Q: The target is the autoinducer-2 modifying protein LsrG from Enterobacteriaceae: MHVTLVEINVHEDKIDEFIEVFRQNHLGSVQEEGNLRFDVLQDPEVNSRFYIYEAYKDEDAVAFHKTTPTTKPVSRNWNL

The starting antibody Fv, numbered sequentially along each chain, is: VH: QVQLQQSGPEDVKPGASVKISCKASGYSFSSSYTTWNWVKQSPGKGLEWLAHILLSGNPFYNPSLKSRATLTVDKSSSTVYLELRSLTSEDSSVYYCARRVFYSGNHRLAYWGQGTTVTVSS VL: DIVMTQTPSSLPVSLGDQASISCRSSQSLDEFLGFYLLEWYLQKPGQSPKLLIYKASTRASGVPDRFSGSGSGTDFTLKISRVEAEDLGIYYCFQASNLPFTFGAGTKLELK

A: Every structure and change in binding described here is predicted, not measured.

Q: Would F to Y at position 60 and Y to R at position 103, both in VH, hurt binding?

A: Yes, they're predicted to hurt. In the starting design, F60 in CDR-H2 rests against the target's Q31, and Y103 in CDR-H3 grazes I19. The variant has no reliable pose, so neither the added hydroxyl nor the new charge can be singled out.

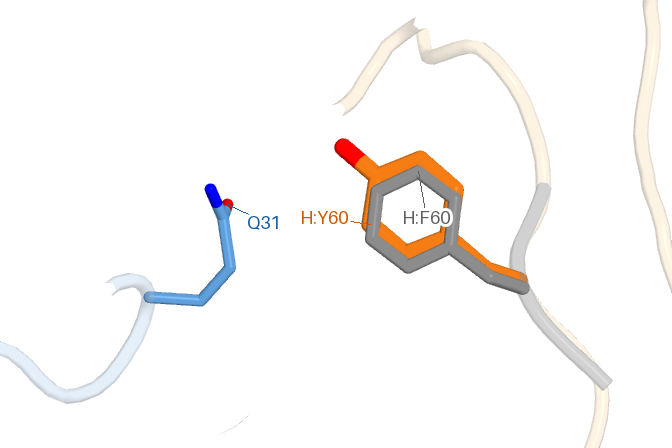
VH F to Y at position 60 beside target Q31, with the old side chain gray, the new one orange and the target blue. Only one of the repeated predictions is pictured each time, with dashes for its possible hydrogen bonds; some don't hold up in repeat predictions, and the text doesn't count them.

Q: Consider S to L at position 104 in VH with L to S at position 33 in VL. Do they raise, lower or preserve binding?

A: They lower predicted binding. S104 only brushes the target's D16, but L33 in CDR-L1 sits against I19 and V40. The new pose is uncertain, though a small, polar serine plausibly covers that hydrophobic patch poorly.

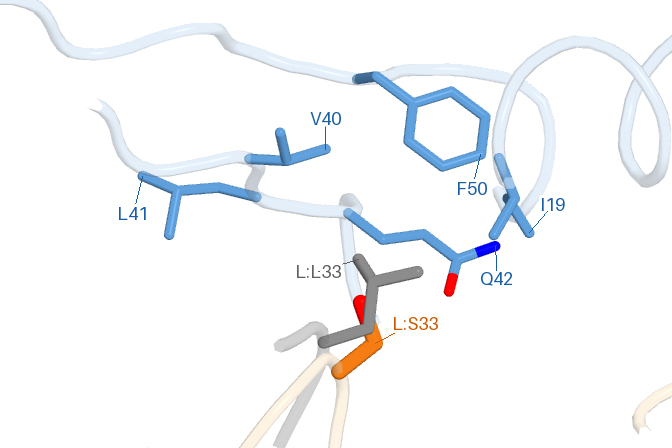
VL L to S at position 33, overlaid near target I19, V40 and Q42.

Q: Would D to E at position 30 in VL disrupt binding?

A: Yes, modelled binding suffers. D30 makes only glancing contact with the target's H26, and glutamate keeps the charge while adding a methylene. With no dependable pose, the contacts don't explain the loss.

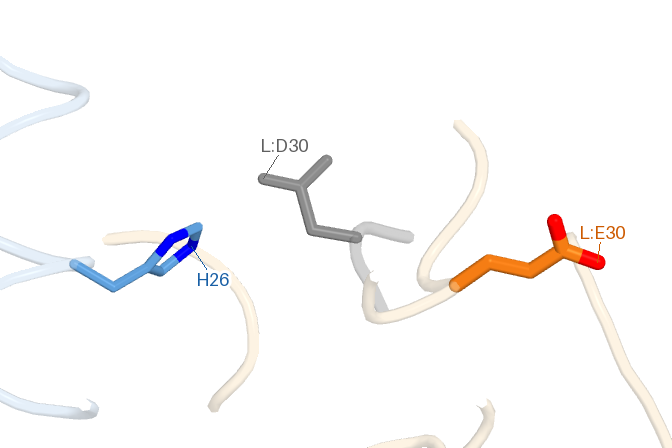
VL D to E at position 30, overlaid near target H26.

Q: In VH, take P to T at position 59, R to Y at position 100 and Y to R at position 103, plus A to G at position 96 in VL. Would that hurt?

A: Yes, it's expected to. P59 and R100 have no consistent target contact and Y103 has little, but A96 in CDR-L3 hydrogen-bonds to the target's R23 through its backbone. Glycine might loosen that loop, although the pose is unresolved and any of these substitutions could be responsible.

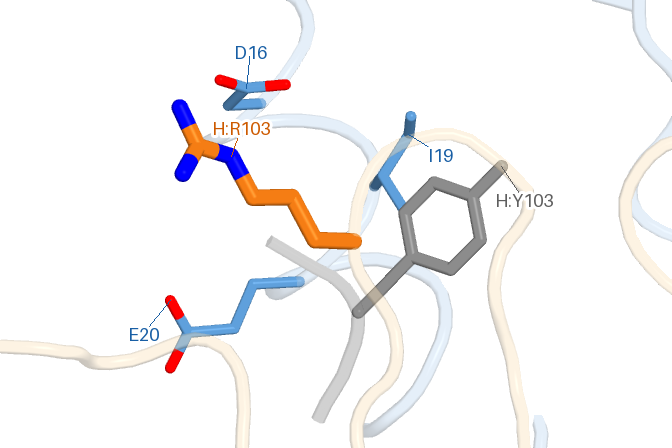
VH Y to R at position 103 near target D16, I19 and E20.

Q: What does L to F at position 54 in VH do to binding?

A: It lowers it sharply in the prediction. L54 in CDR-H2 lies against Q24 on a target helix. No convincing pose emerges, but a rigid aromatic ring may fit badly where the smaller leucine does well.

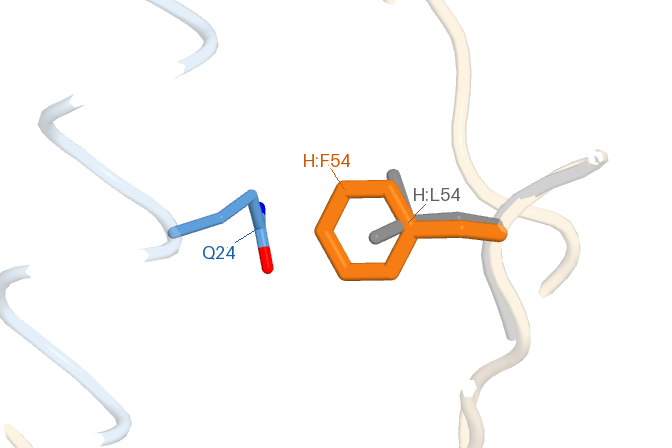
VH L to F at position 54, overlaid near target Q24.

Q: Would S to R at position 104 in VH with D to E at position 30 in VL disrupt binding?

A: Yes, binding is predicted to weaken. Arginine near the target's acidic D16 sounds attractive, but no trustworthy pose supports a salt bridge. E30 is already unfavorable alone, so the arginine's own effect is unclear.

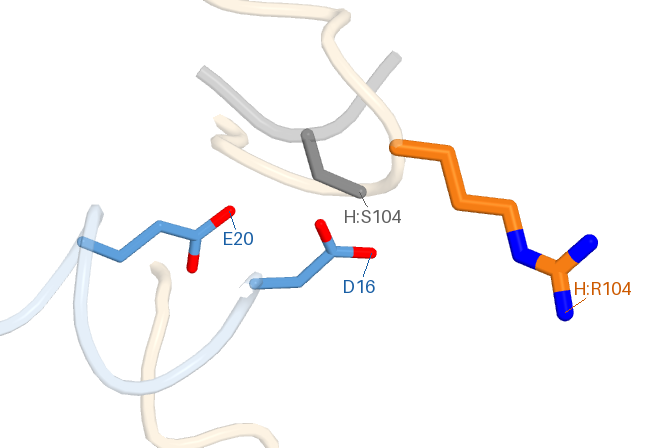
VH S to R at position 104, overlaid near target D16 and E20.

Q: Would L to M at position 54 in VH and F to H at position 101 in VL hurt?

A: Yes, they're predicted to hurt badly. The pair alters the contact with the target's Q24 and swaps the CDR-L3 ring covering L27 for a more polar one. Either could matter, and the new arrangement is uncertain.

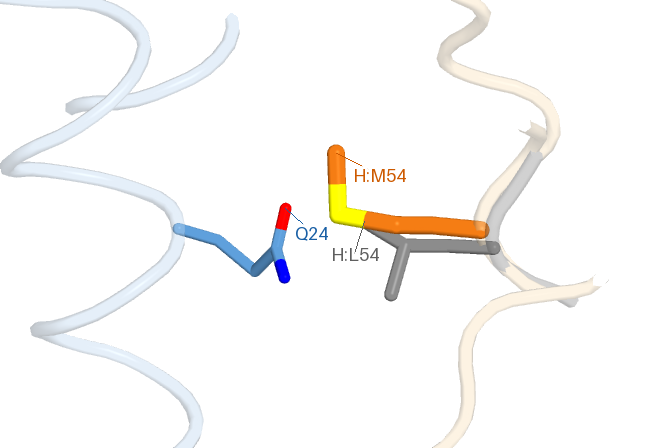
VH L to M at position 54, overlaid near target Q24.

Q: Consider N to S at position 98 and F to W at position 101, both in VL. Which way does binding go?

A: Far down, by the prediction. N98 has no lasting target contact, so suspicion falls on tryptophan crowding the space beside the target's L27. That is an inference, with no firm pose to check.

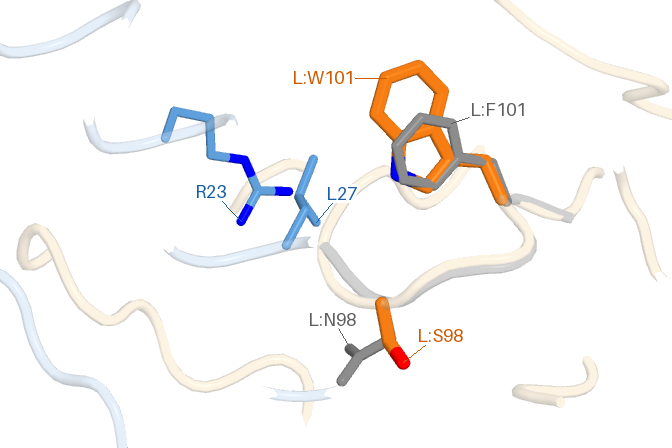
VL F to W at position 101 and N to S at position 98, overlaid near target R23 and L27.

Q: Take L to R at position 54 in VH and, in VL, L to S at position 33, L to Y at position 99 and F to Y at position 101. Is binding disrupted?

A: Yes, computed binding falls. Hydrophobic side chains that meet the target's Q24, I19, V40, L27 and Q31 all become more polar together. The pose is unsettled, and the blame can't be divided.

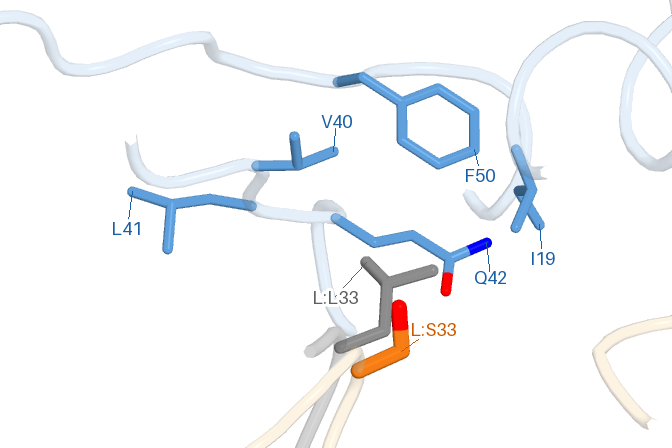
VL L to S at position 33, overlaid near target I19, V40 and Q42.

Q: Would L to V at position 99 in VL hurt on its own?

A: Yes, the predicted loss is large. L99 in CDR-L3 spans the target's L27 and Q31. Valine is still hydrophobic but may be too short to reach them, though no reliable pose confirms this. The starting design remains the best design so far.

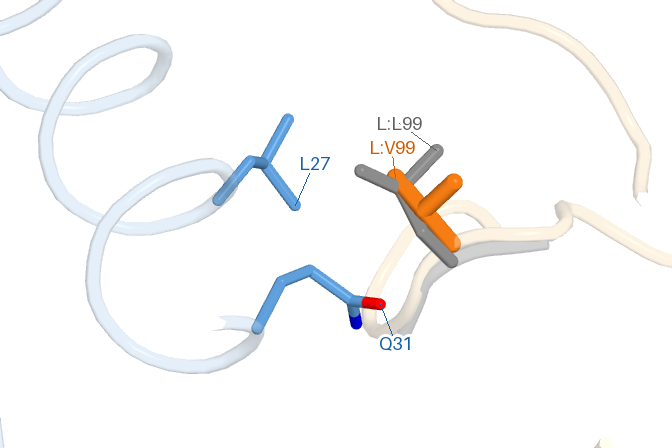
VL L to V at position 99, overlaid near target L27 and Q31.

Q: Consider F to N at position 102 in VH with L to Y at position 37 in VL. Do they raise, lower or preserve binding?

A: They raise predicted binding. Both old side chains lean on the target's R23. Y37 in CDR-L1 keeps that contact, while N102 in CDR-H3 lightly touches D16, I19 and E20, and VH H107 gains a hydrogen bond to E20. An aromatic ring can lie along arginine, and asparagine may suit the acidic neighbors, but the credit is shared. Both carry forward.

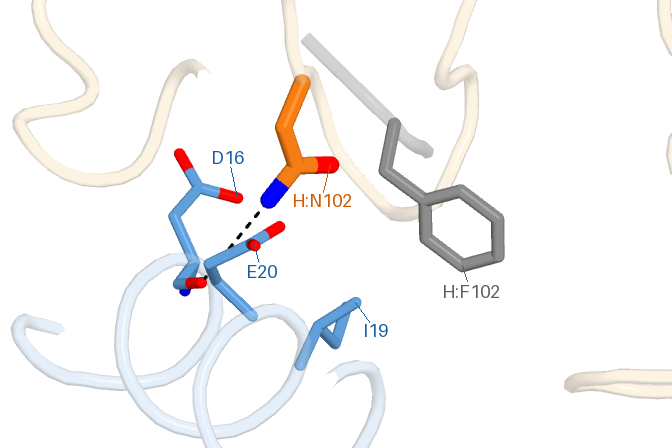
VH F to N at position 102 near target D16, I19 and E20, with the earlier binder overlaid.

Q: Would adding G to Q at position 105 in VH disrupt binding?

A: No, it's predicted to enhance it. Glycine only skims the target's I19, whereas glutamine's amide hydrogen-bonds to D16. Other VH contacts shift too: H52 gains a hydrogen bond to Q24, while H107 loses its bond to E20 and the S104 backbone its bond to D16. The benefit may therefore extend beyond the new side chain. This becomes the best design so far.

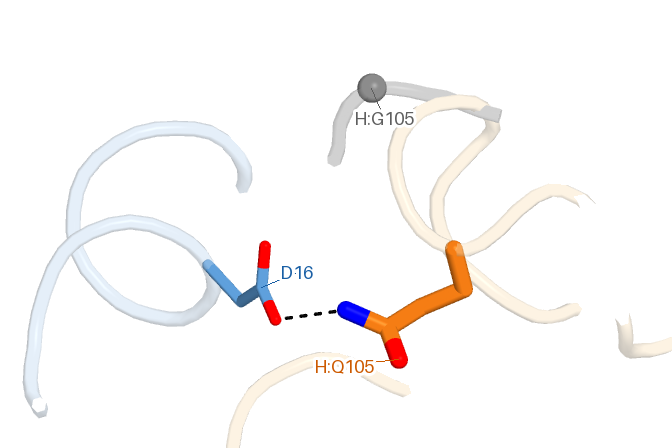
VH G to Q at position 105 near target D16, with the earlier binder overlaid.

Q: Would F to R at position 60 in VH hurt that design?

A: No, likely no real effect on predicted binding. F60 now rests on the target's G28, and arginine instead hydrogen-bonds to Q24 and its backbone. VL gains some contact, but VH loses packing on E17, E20 and V21, so the changes may cancel. The variant isn't kept.

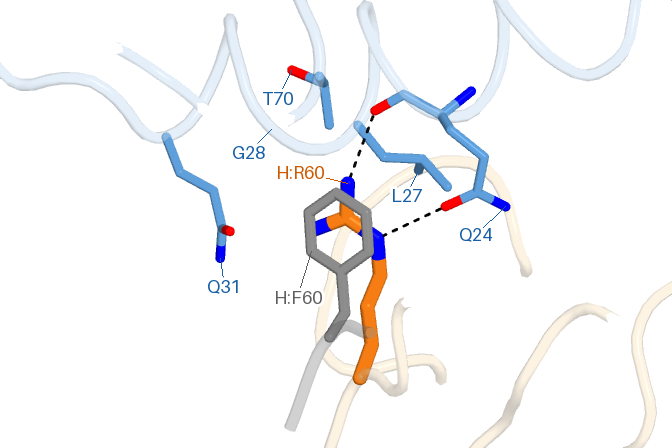
VH F to R at position 60 near target Q24, G28 and Q31.

Q: Consider, in VH, F to R at position 60 and Q to Y at position 105, with, in VL, D to H at position 30 and L to M at position 33. What happens to binding?

A: It rises in the prediction. R60 again bonds to the target's Q24, while Y105 gives up the D16 hydrogen bond and makes only faint contact. H30 settles against V30, and flexible M33 keeps I19 and V40 while touching Q42 instead of L41. VL E31 and L99 gain backbone hydrogen bonds with H26 and Q31. Since R60 alone is neutral, the other substitutions probably contribute, but none is isolated. All carry forward.

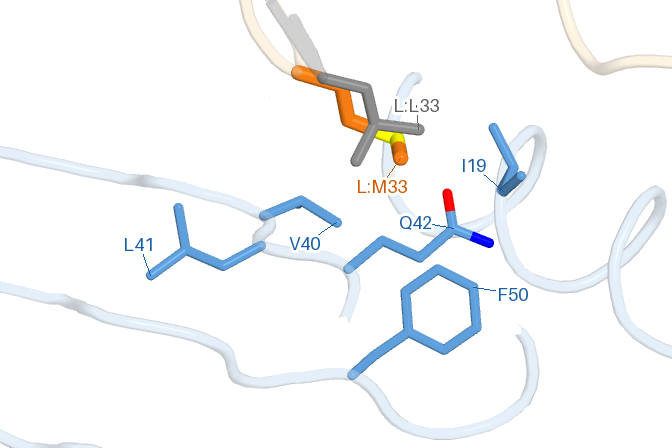
VL L to M at position 33 near target I19, V40 and Q42.

Q: In VH, take T to R at position 35 and S to Y at position 104, and in VL, F to G at position 32 and M to F at position 33. Would they disrupt binding?

A: Yes, severely, according to the prediction. Glycine removes the ring nestled among the target's I19, F22, R23, H26 and V40, a likely cause. But S104's hydrogen bond to D16 is also at stake, F33 is stiffer than methionine, and R35 adds bulk near E20 and Q24. No clear pose separates these effects.

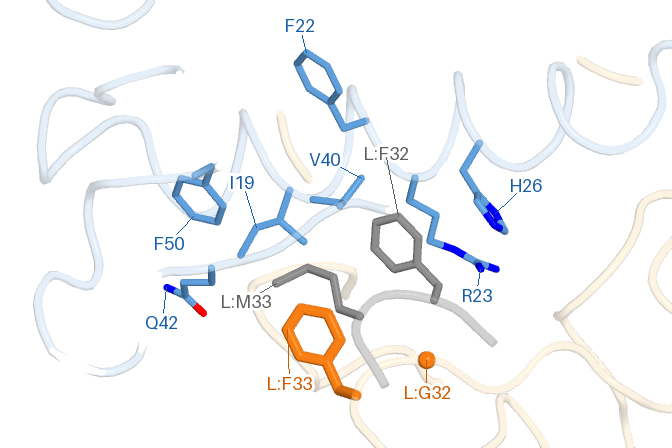
VL M to F at position 33 and F to G at position 32, overlaid near target I19, F22, R23, H26 and V40.

Q: Which design is best overall?

A: The one with VH R60, N102 and Y105 and VL H30, M33 and Y37. It is predicted to bind far better than the start, with a confidently modelled interface: VH: QVQLQQSGPEDVKPGASVKISCKASGYSFSSSYTTWNWVKQSPGKGLEWLAHILLSGNPRYNPSLKSRATLTVDKSSSTVYLELRSLTSEDSSVYYCARRVNYSYNHRLAYWGQGTTVTVSS VL: DIVMTQTPSSLPVSLGDQASISCRSSQSLHEFMGFYYLEWYLQKPGQSPKLLIYKASTRASGVPDRFSGSGSGTDFTLKISRVEAEDLGIYYCFQASNLPFTFGAGTKLELK

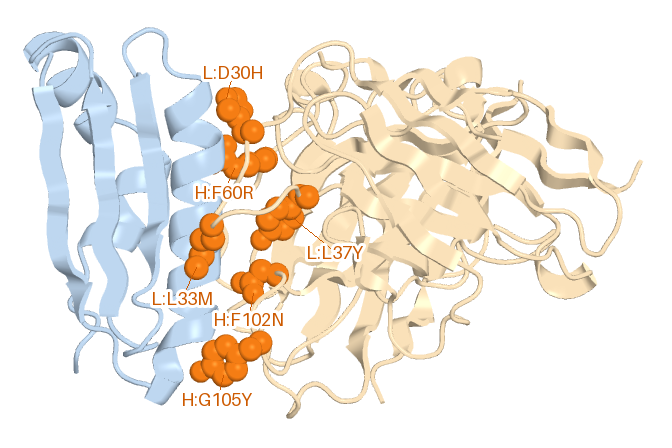
The final complex, with the target pale blue, the binder pale orange and side chains that differ from the start as orange spheres.

Q: What does this target want from a binder?

A: The predictions favor hydrophobic VL side chains along the target's helix and neighboring strand: aromatic F32 among I19, F22, R23, H26 and V40, methionine or leucine at position 33, and L99 and F101 over L27. The target's R23 takes packing from VL Y37 and a hydrogen bond from the A96 backbone.

From VH, they favor mostly polar partners: S104 for the target's D16, N102 for E20, and H52 and R60 for Q24, with L54 packed alongside.

The clearest substitutions to avoid are phenylalanine at VH 54, valine at VL 99 and glutamate at VL 30, each unfavorable alone. Shrinking VL 32 or 33 and replacing VL F101 or VH S104 also look risky, though that evidence comes only from combined substitutions.